The starting design is a nanobody against a VOC family protein from Actinomycetota.

Target sequence: MVSFIKSVTFDCREPLRVAAFWAEALGSNVDEDSTPNRAWVEAAGWGGPSLWFIRVPEGKVAKNRQHFDLRPTSNAAEEVRRLVALGARVIQEGGGLVVMADPEGNEFCVE

Starting nanobody: QVQLVEYGGGSVQAGGYLRLSCVASGSNFRKNRFGWYRQAPGKERELVASINSGGRPNYADSVKGRFTISRDNAKNTVYLQMNSLKPEDTAVYYCAARSVFDPLFVYWGQGTQVTVSS

Co-folded model of the target and the binder:
Amino acid sequence: MVSFIKSVTFDCREPLRVAAFWAEALGSNVDEDSTPNRAWVEAAGWGGPSLWFIRVPEGKVAKNRQHFDLRPTSNAAEEVRRLVALGARVIQEGGGLVVMADPEGNEFCVE
Amino acid sequence: QVQLVEYGGGSVQAGGYLRLSCVASGSNFRKNRFGWYRQAPGKERELVASINSGGRPNYADSVKGRFTISRDNAKNTVYLQMNSLKPEDTAVYYCAARSVFDPLFVYWGQGTQVTVSS
């Protein structure tokens, strides 16, 4: 028996704001027991890891060395627009993918 | 430990409908995800629908538009409304539960038979 990824944790300045973004992005919900200092988003659907968001005083100072790759269900350009409306921004486009940032600048790809 | 009991299986003509219930006990219902699996004779068990703790559903392509999963947290019950039934929907249907916090283990019901005749 081997380990599995149970959850992914984000250090954040505003856990509830970042959690709200990822909940809507992934079609899930912010857990009702979340607080301004600690929030979490359950795995969407049946499987996958939950996301945890822990308040820290420092901001992001460098590019992250890990990121998610999101797969749009049908139309990548429409998905990018939806994510921007939720609070993401586009960093770079090209090569069949779009690099985006969440509300606190955490990079992820849409491909 | 979660205990799950399915109700509502039976025989129906093609084009008919059935509603399955899954009553859960022995754990915090609100902190579980639930799914309906089915297994036809000689086939692997397959997930047909799931619902997260917030009530958001997901469906296999073979049942989209015909099946609806829902949950009632006050009654500790998960439902599967099955409309426009086809003979290929014939299977034993199993309710499954998985903790939102610790998804390693899946808890299973004993199953209920659904038979759809031509």

Every structure and effect described here comes from prediction rather than measurement. Numbering is sequential along each chain, not an antibody scheme.

The nanobody gathers Arg33, Tyr37, Leu47, Ala96 and Arg98 around Trp46, a target loop residue. In CDR1, Arg30 and Lys31 form salt bridges to the target's acidic stretch of Asp31, Glu32 and Asp33. In CDR2, Asn52 and Ser53 hydrogen bond to target Glu42, and Arg56 pairs with target Glu24. CDR3 lays Val100 and Phe101 against target Trp40, and Pro103 and Leu104 against target Phe4.

## Round 1: R30H and V100Y

With R30H and V100Y, predicted binding is reduced. Arg30 in CDR1 has a salt bridge to target Glu32, which a mostly neutral histidine would struggle to keep. Tyrosine adds bulk where Val100 in CDR3 meets target Trp40 and Glu42. The mutant cannot be placed reliably, and either change could be responsible, so the start remains the working design.

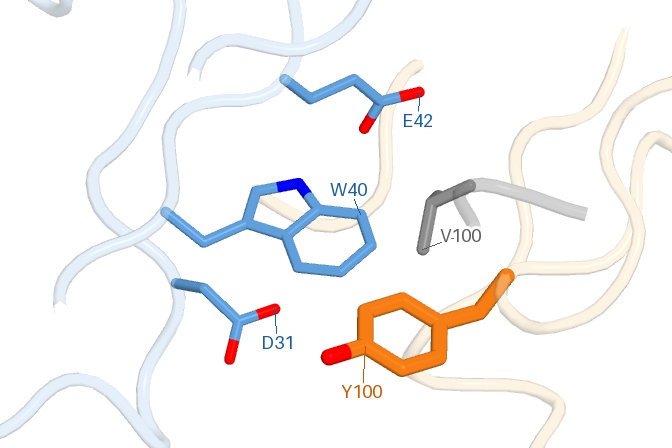
V100Y near target Asp31, Trp40 and Glu42, with the old side chain gray, the new one orange and target residues blue. Dashes in these pictures mark polar contacts in a single prediction; a bond that most other predictions lack is treated as absent in the text.

## Round 2: L104I

L104I leaves predicted binding essentially unchanged. Leu104 in CDR3 rests against target Phe4, and isoleucine offers a similar hydrophobic side chain. The mutant's pose is uncertain, however, so that contact may not survive. Leucine stays.

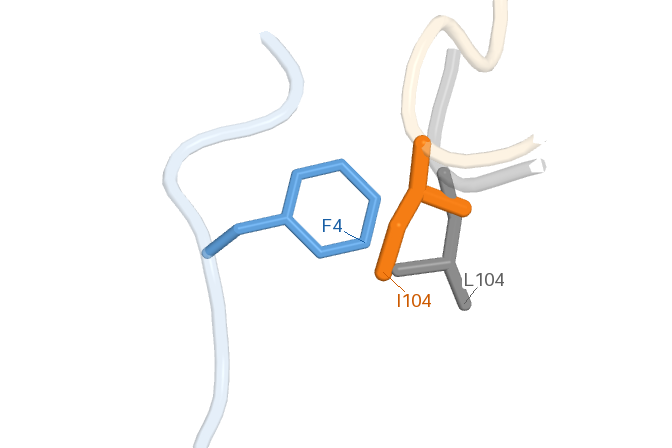
L104I beside target Phe4.

## Round 3: G54R and P103Q

The pair G54R and P103Q is computed to be favorable. In CDR2, Gly54 only grazes the target, whereas arginine lies against target Asn29 and hydrogen bonds to the backbone of target Val30. In CDR3, glutamine keeps proline's contact with target Phe4 while adding packing on target Lys6 and a hydrogen bond to the backbone of target Ile5.

Nearby, Val100, Phe101 and Asp102 gain contacts with target Ala43, Ser50 and Lys6, respectively. Asn52 loses its bond to target Asn29, and Arg56 its salt bridge. Longer polar side chains plausibly help by reaching the target backbone, though the credit cannot be divided. Both mutations enter the working design.

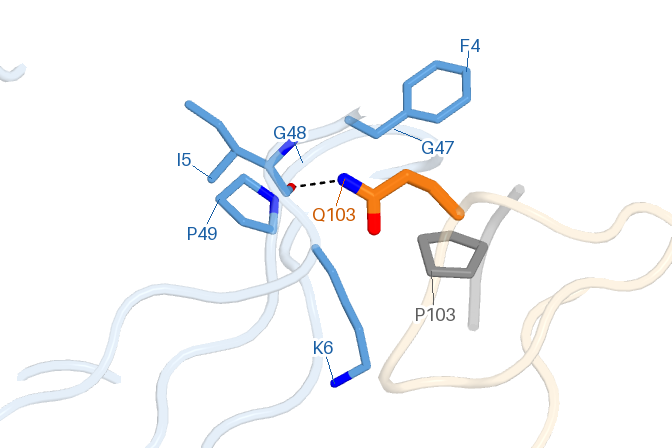
P103Q with target Phe4, Ile5 and Lys6.

## Round 4: R33V

R33V makes predicted binding weaker and is discarded. Arg33 in CDR1 packs against target Glu42 and Trp46 and hydrogen bonds to the backbone of target Gly45 and Trp46. Valine has neither the reach nor the donors, which may explain why no dependable pose emerges.

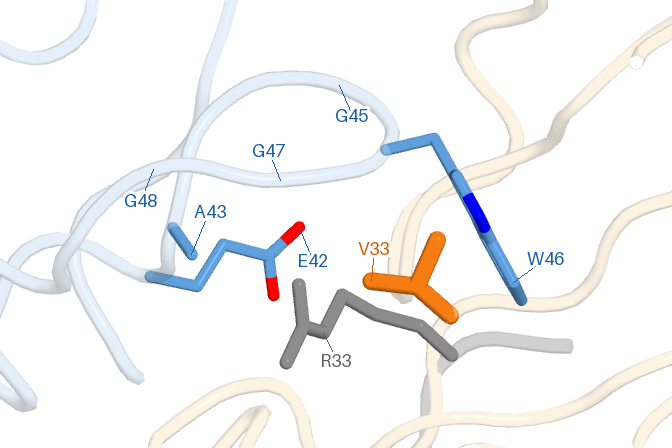
R33V near target Glu42, Gly45 and Trp46.

## Round 5: F34L

After F34L, predicted binding is about the same. Either residue at this CDR1 position only brushes target Trp46, so the side chain probably contributes little to the interface. Phenylalanine is retained.

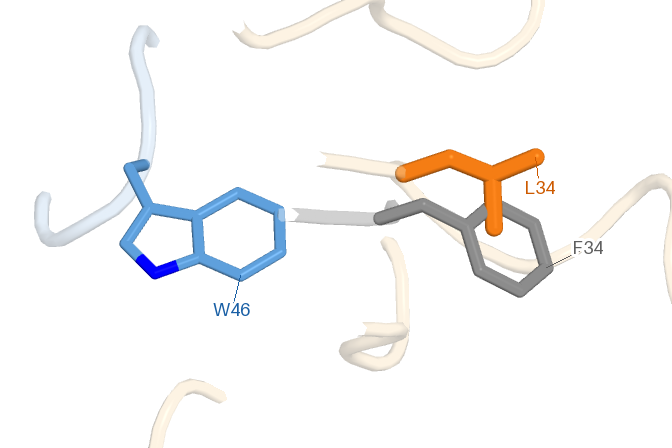
F34L near target Trp46.

## Round 6: N52M and R98T

Combining N52M with R98T sharply reduces predicted binding. Asn52 in CDR2 sits against target Glu42, while Arg98 in CDR3 both packs on target Trp46 and bonds to its backbone. Methionine gives up a polar amide, and threonine is probably too short to do arginine's job. With no trustworthy pose to help separate the effects, both are dropped.

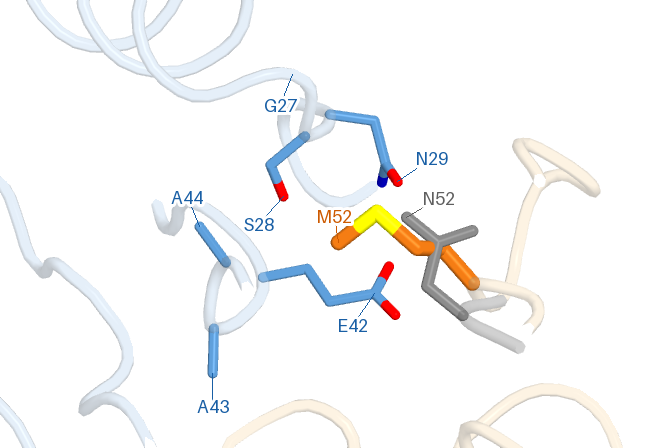
N52M near target Gly27, Asn29, Glu42 and Ala44.

## Round 7: N52R

N52R is computed to be strongly unfavorable. A positive charge beside target Glu42 might look attractive, but the complex no longer models convincingly. Arginine, like methionine, is longer than asparagine, suggesting that room here is limited. Asn52 stays.

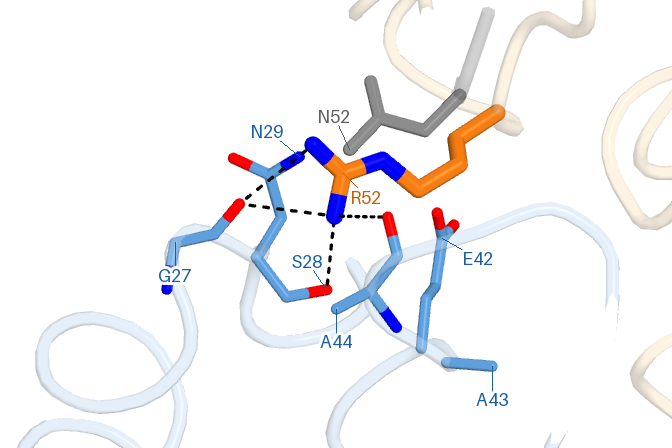
N52R near target Asn29, Glu42 and Ala44.

## Round 8: R54L and V106T

With R54L and V106T, predicted binding is improved, and both are carried forward. Leu54 gives up arginine's bond to the backbone of target Val30 and packs against target Ser28 and Asn29. At CDR3 position 106, valine has no consistent contact, and threonine only skims target Trp46.

Elsewhere, Lys31 gains packing on target Glu32, and Arg33 and Asn52 gain bonds to the backbone of target Gly48 and Gly27, respectively. In exchange, Asn52 loses its packing on target Glu42, Ser53 its backbone bond to that residue, and Arg56 its bond to target Gly27. The benefit could come from either mutation or from this rearrangement.

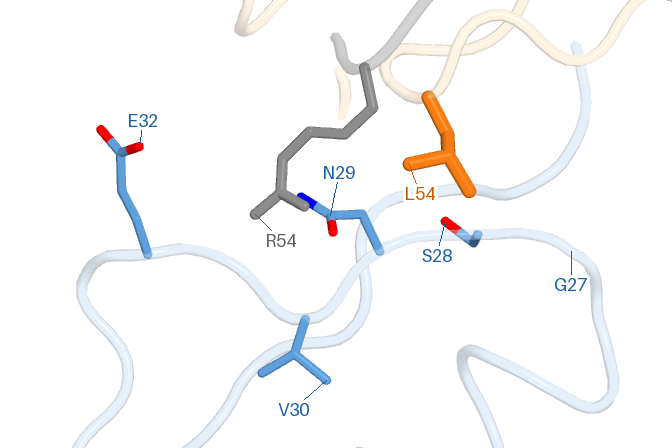
R54L with target Ser28, Asn29 and Val30.

## Round 9: R30H and A97I

R30H together with A97I gives much weaker predicted binding, and neither is kept. Histidine again replaces the arginine paired with target Glu32. Ala97 in CDR3 hardly contacts target Trp46, but isoleucine could crowd neighbors that do. The pose is unresolved, and since R30H has not been tried alone, its share is unknown.

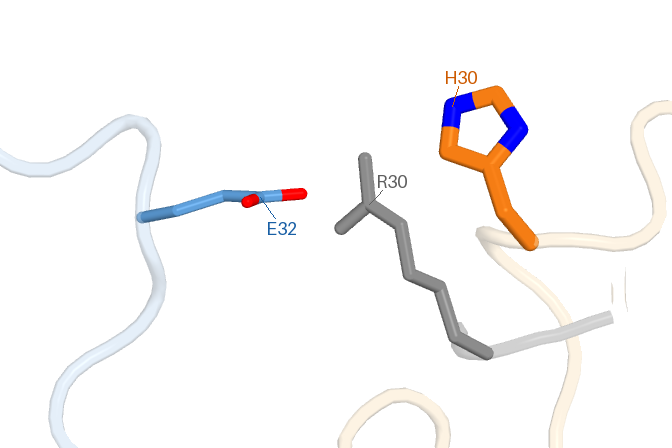
R30H beside target Glu32.

## Round 10: A97R and D102Y

A97R and D102Y are computed to be very unfavorable as a pair, so the working design stands. Arginine puts bulk and charge where Ala97 lightly meets target Trp46. Tyrosine removes the negative charge of Asp102, which lies against target Lys6. Either could disturb CDR3, and no reliable pose is available to distinguish them.

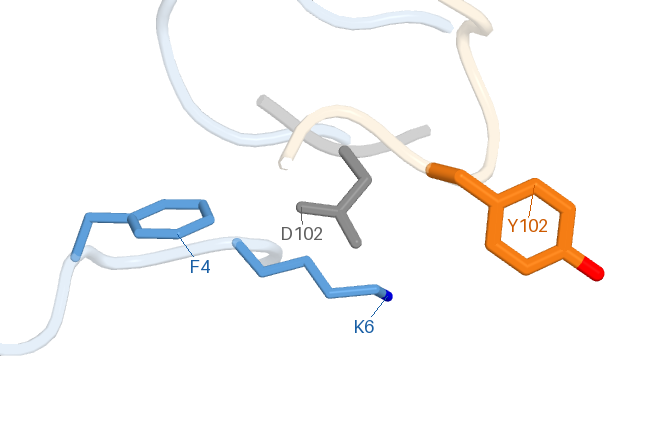
D102Y near target Phe4 and Lys6.

## Round 11: R33Y

For R33Y, predicted binding is greatly reduced. Arg33 now bonds to the backbone of target Gly45, Trp46 and Gly48. Tyrosine could in principle stack on a tryptophan, but its hydroxyl is unlikely to replace that network. The mutant has no well-defined placement, and arginine stays.

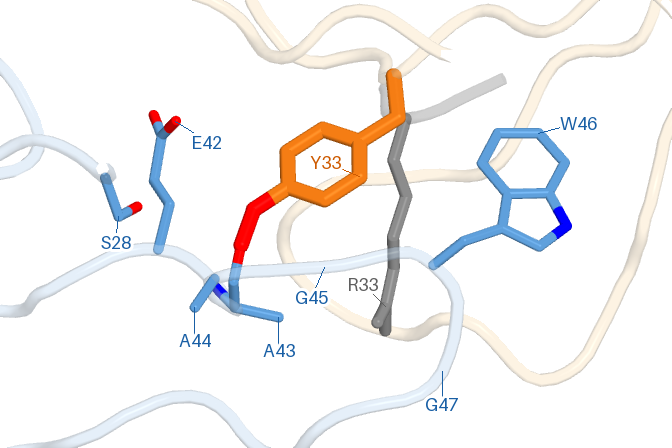
R33Y near target Gly45, Trp46 and Gly47.

## Round 12: G35M

G35M leaves predicted binding far weaker and is set aside. Gly35 in CDR1 makes only glancing contact with target Trp46, yet its lack of a side chain may be what leaves room for the ring. Methionine could fill that space, although the pose is too uncertain to show a clash.

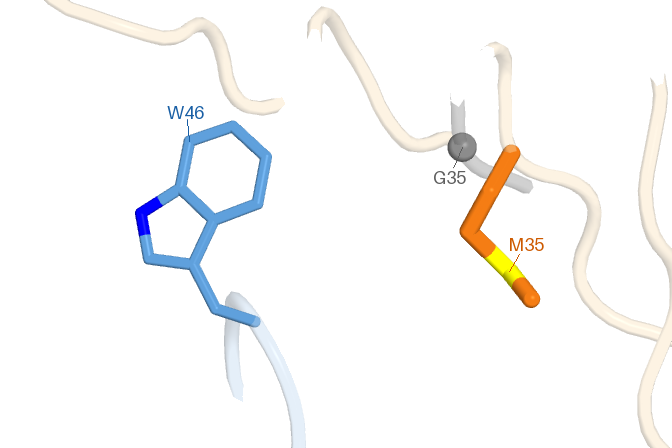
G35M beside target Trp46.

## Round 13: S53G

S53G improves predicted binding and joins the working design. Serine's hydrogen bond to target Glu42 disappears, and glycine only brushes target Asn29 and Glu42. Meanwhile, Asn52 gains packing on target Ala44, and Arg56 bonds to the backbone of target Leu26. Glycine's flexibility may let CDR2 settle in a way that outweighs the lost bond.

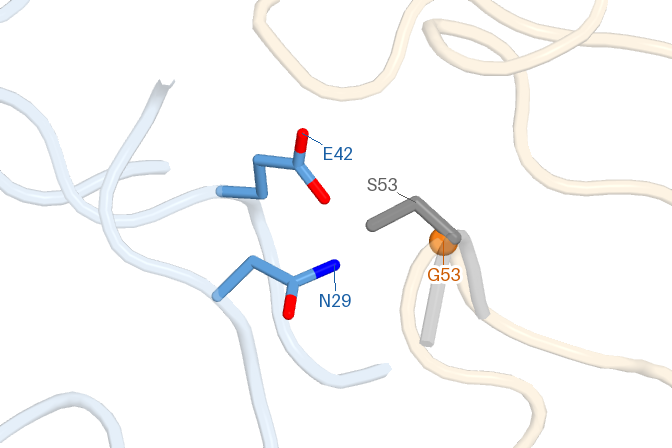
S53G near target Asn29 and Glu42.

## Round 14: R33I and L104I

When R33I is paired with L104I, predicted binding is heavily reduced, and both are rejected. Isoleucine cannot supply Arg33's side-chain bonds to target Gly45 and Trp46, and no credible pose is found. L104I, beside target Phe4, is roughly neutral alone in round 2, so position 33 is the likelier cause.

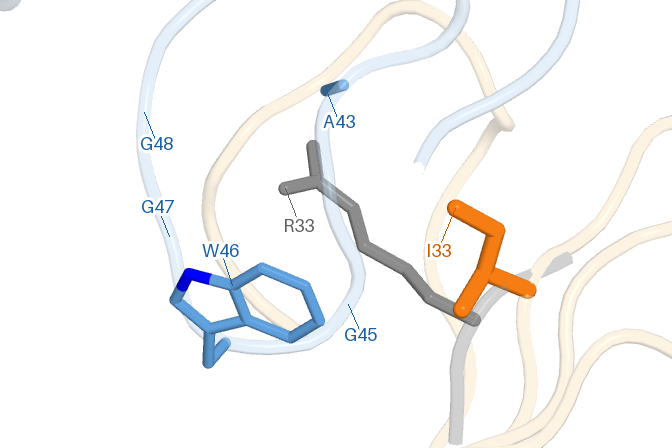
R33I near target Gly45, Trp46 and Gly48.

## Round 15: Q103H and L104P

Q103H with L104P is computed to be markedly unfavorable. Both original residues contact target Phe4, and Gln103 by now bonds to the backbone of target Gly48. Histidine changes the bonding geometry, while proline constrains the CDR3 backbone. Either might unseat the loop, but the mutant's position is unclear. Neither is adopted.

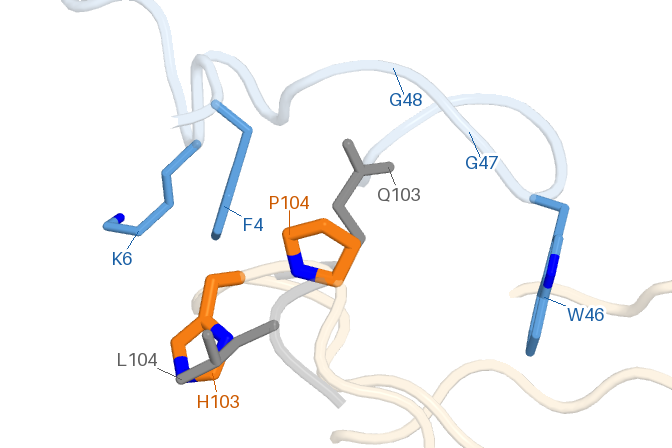
Q103H and L104P near target Phe4, Lys6 and Gly48.

## Round 16: R98Q

With R98Q, predicted binding is much weaker, so Arg98 stays. Glutamine can donate hydrogen bonds, but it is shorter and lacks the flat, charged group that suits an aromatic ring. The model fails to settle on a pose, suggesting that target Trp46 needs arginine's combination of packing and backbone bonding.

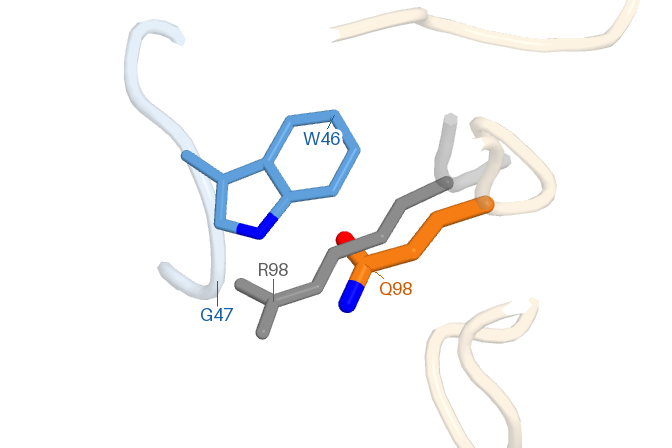
R98Q beside target Trp46 and Gly47.

## Round 17: A96L and L104F

A96L and L104F together reduce predicted binding severely and are not kept. Both enlarge CDR3 side chains already in contact: Ala96 with target Trp46, and Leu104 with target Phe4. Overcrowding at either site is plausible, though unconfirmed without a dependable pose.

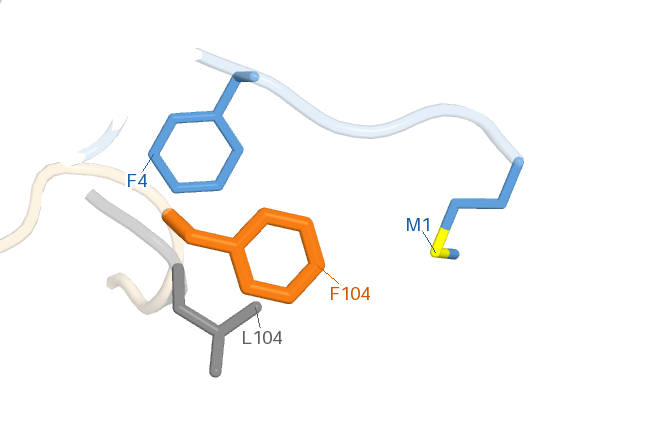
L104F near target Met1 and Phe4.

## Round 18: N58E

Predicted binding with N58E is effectively unchanged. Asn58 in CDR2 has no lasting contact, and glutamate only grazes target Gly45 and Trp46. Gln103 shifts its backbone partner from target Gly48 to Gly47, where it also packs, without evident benefit. The working design keeps asparagine.

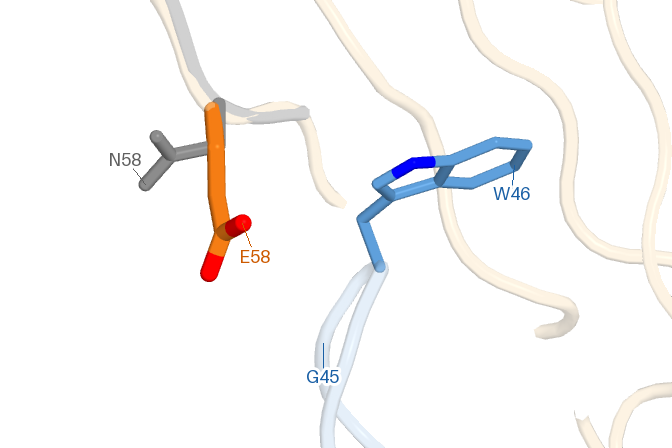
N58E near target Gly45 and Trp46.

## Round 19: L54R

L54R makes predicted binding stronger and is kept. Arginine preserves leucine's packing along target Gly27, Ser28 and Asn29, then adds a salt bridge to target Glu24 and a bond to the backbone of target Ser28. Gln103 again moves from target Gly48 to Gly47.

This reverses a mutation from round 8, where arginine makes different contacts and V106T is introduced alongside. The intervening changes, perhaps S53G next door, may be what lets arginine reach target Glu24.

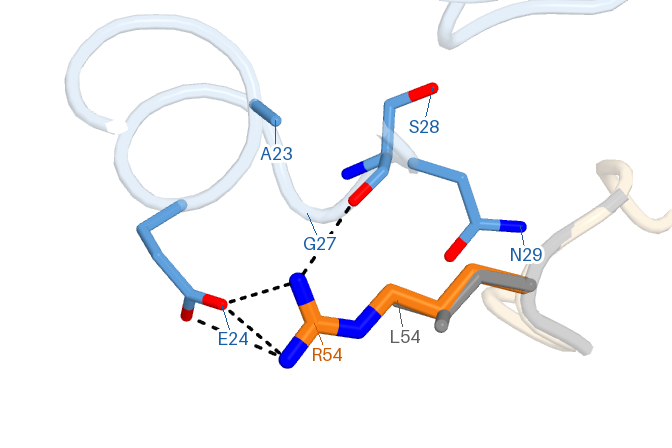
L54R with target Glu24, Gly27, Ser28 and Asn29.

## What this target wants

The best design overall carries S53G, G54R, P103Q and V106T. Its predicted binding is far stronger than the start's, and its interface is modelled with confidence.

Final nanobody: QVQLVEYGGGSVQAGGYLRLSCVASGSNFRKNRFGWYRQAPGKERELVASINGRGRPNYADSVKGRFTISRDNAKNTVYLQMNSLKPEDTAVYYCAARSVFDQLFTYWGQGTQVTVSS

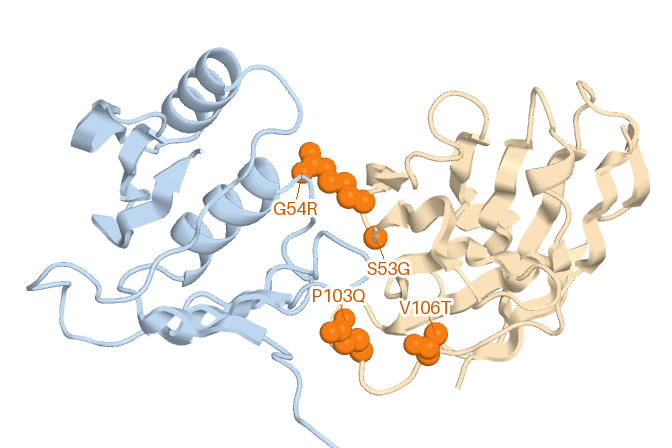
The final complex, with the target pale blue, the nanobody pale orange and side chains that differ from the start as orange spheres.

Above all, the predictions favor enclosing target Trp46. Binder Arg33 and Arg98 pack against it and bond to its loop's backbone, supported by Tyr37, Leu47, Ser50 and Ala96. Gly35 appears to need to stay small, and the same may hold for Ala96 and Ala97, though these are changed only in pairs.

Around that center, they favor positive side chains facing the acidic patches: binder Lys31 against target Asp31, Glu32 and Asp33, and Arg54 against target Glu24. CDR2 does best with a compact, polar Asn52 and a flexible Gly53. In CDR3, the favored design holds hydrophobic Val100 and Phe101 against target Glu42, Asp102 beside target Lys6, and Gln103 and Leu104 on target Phe4, with the glutamine also bonding to the target backbone.

The changes to avoid, by these predictions, are replacing Arg33 or Arg98, adding bulk beside target Trp46, and lengthening binder residue 52, even when the new charge looks complementary.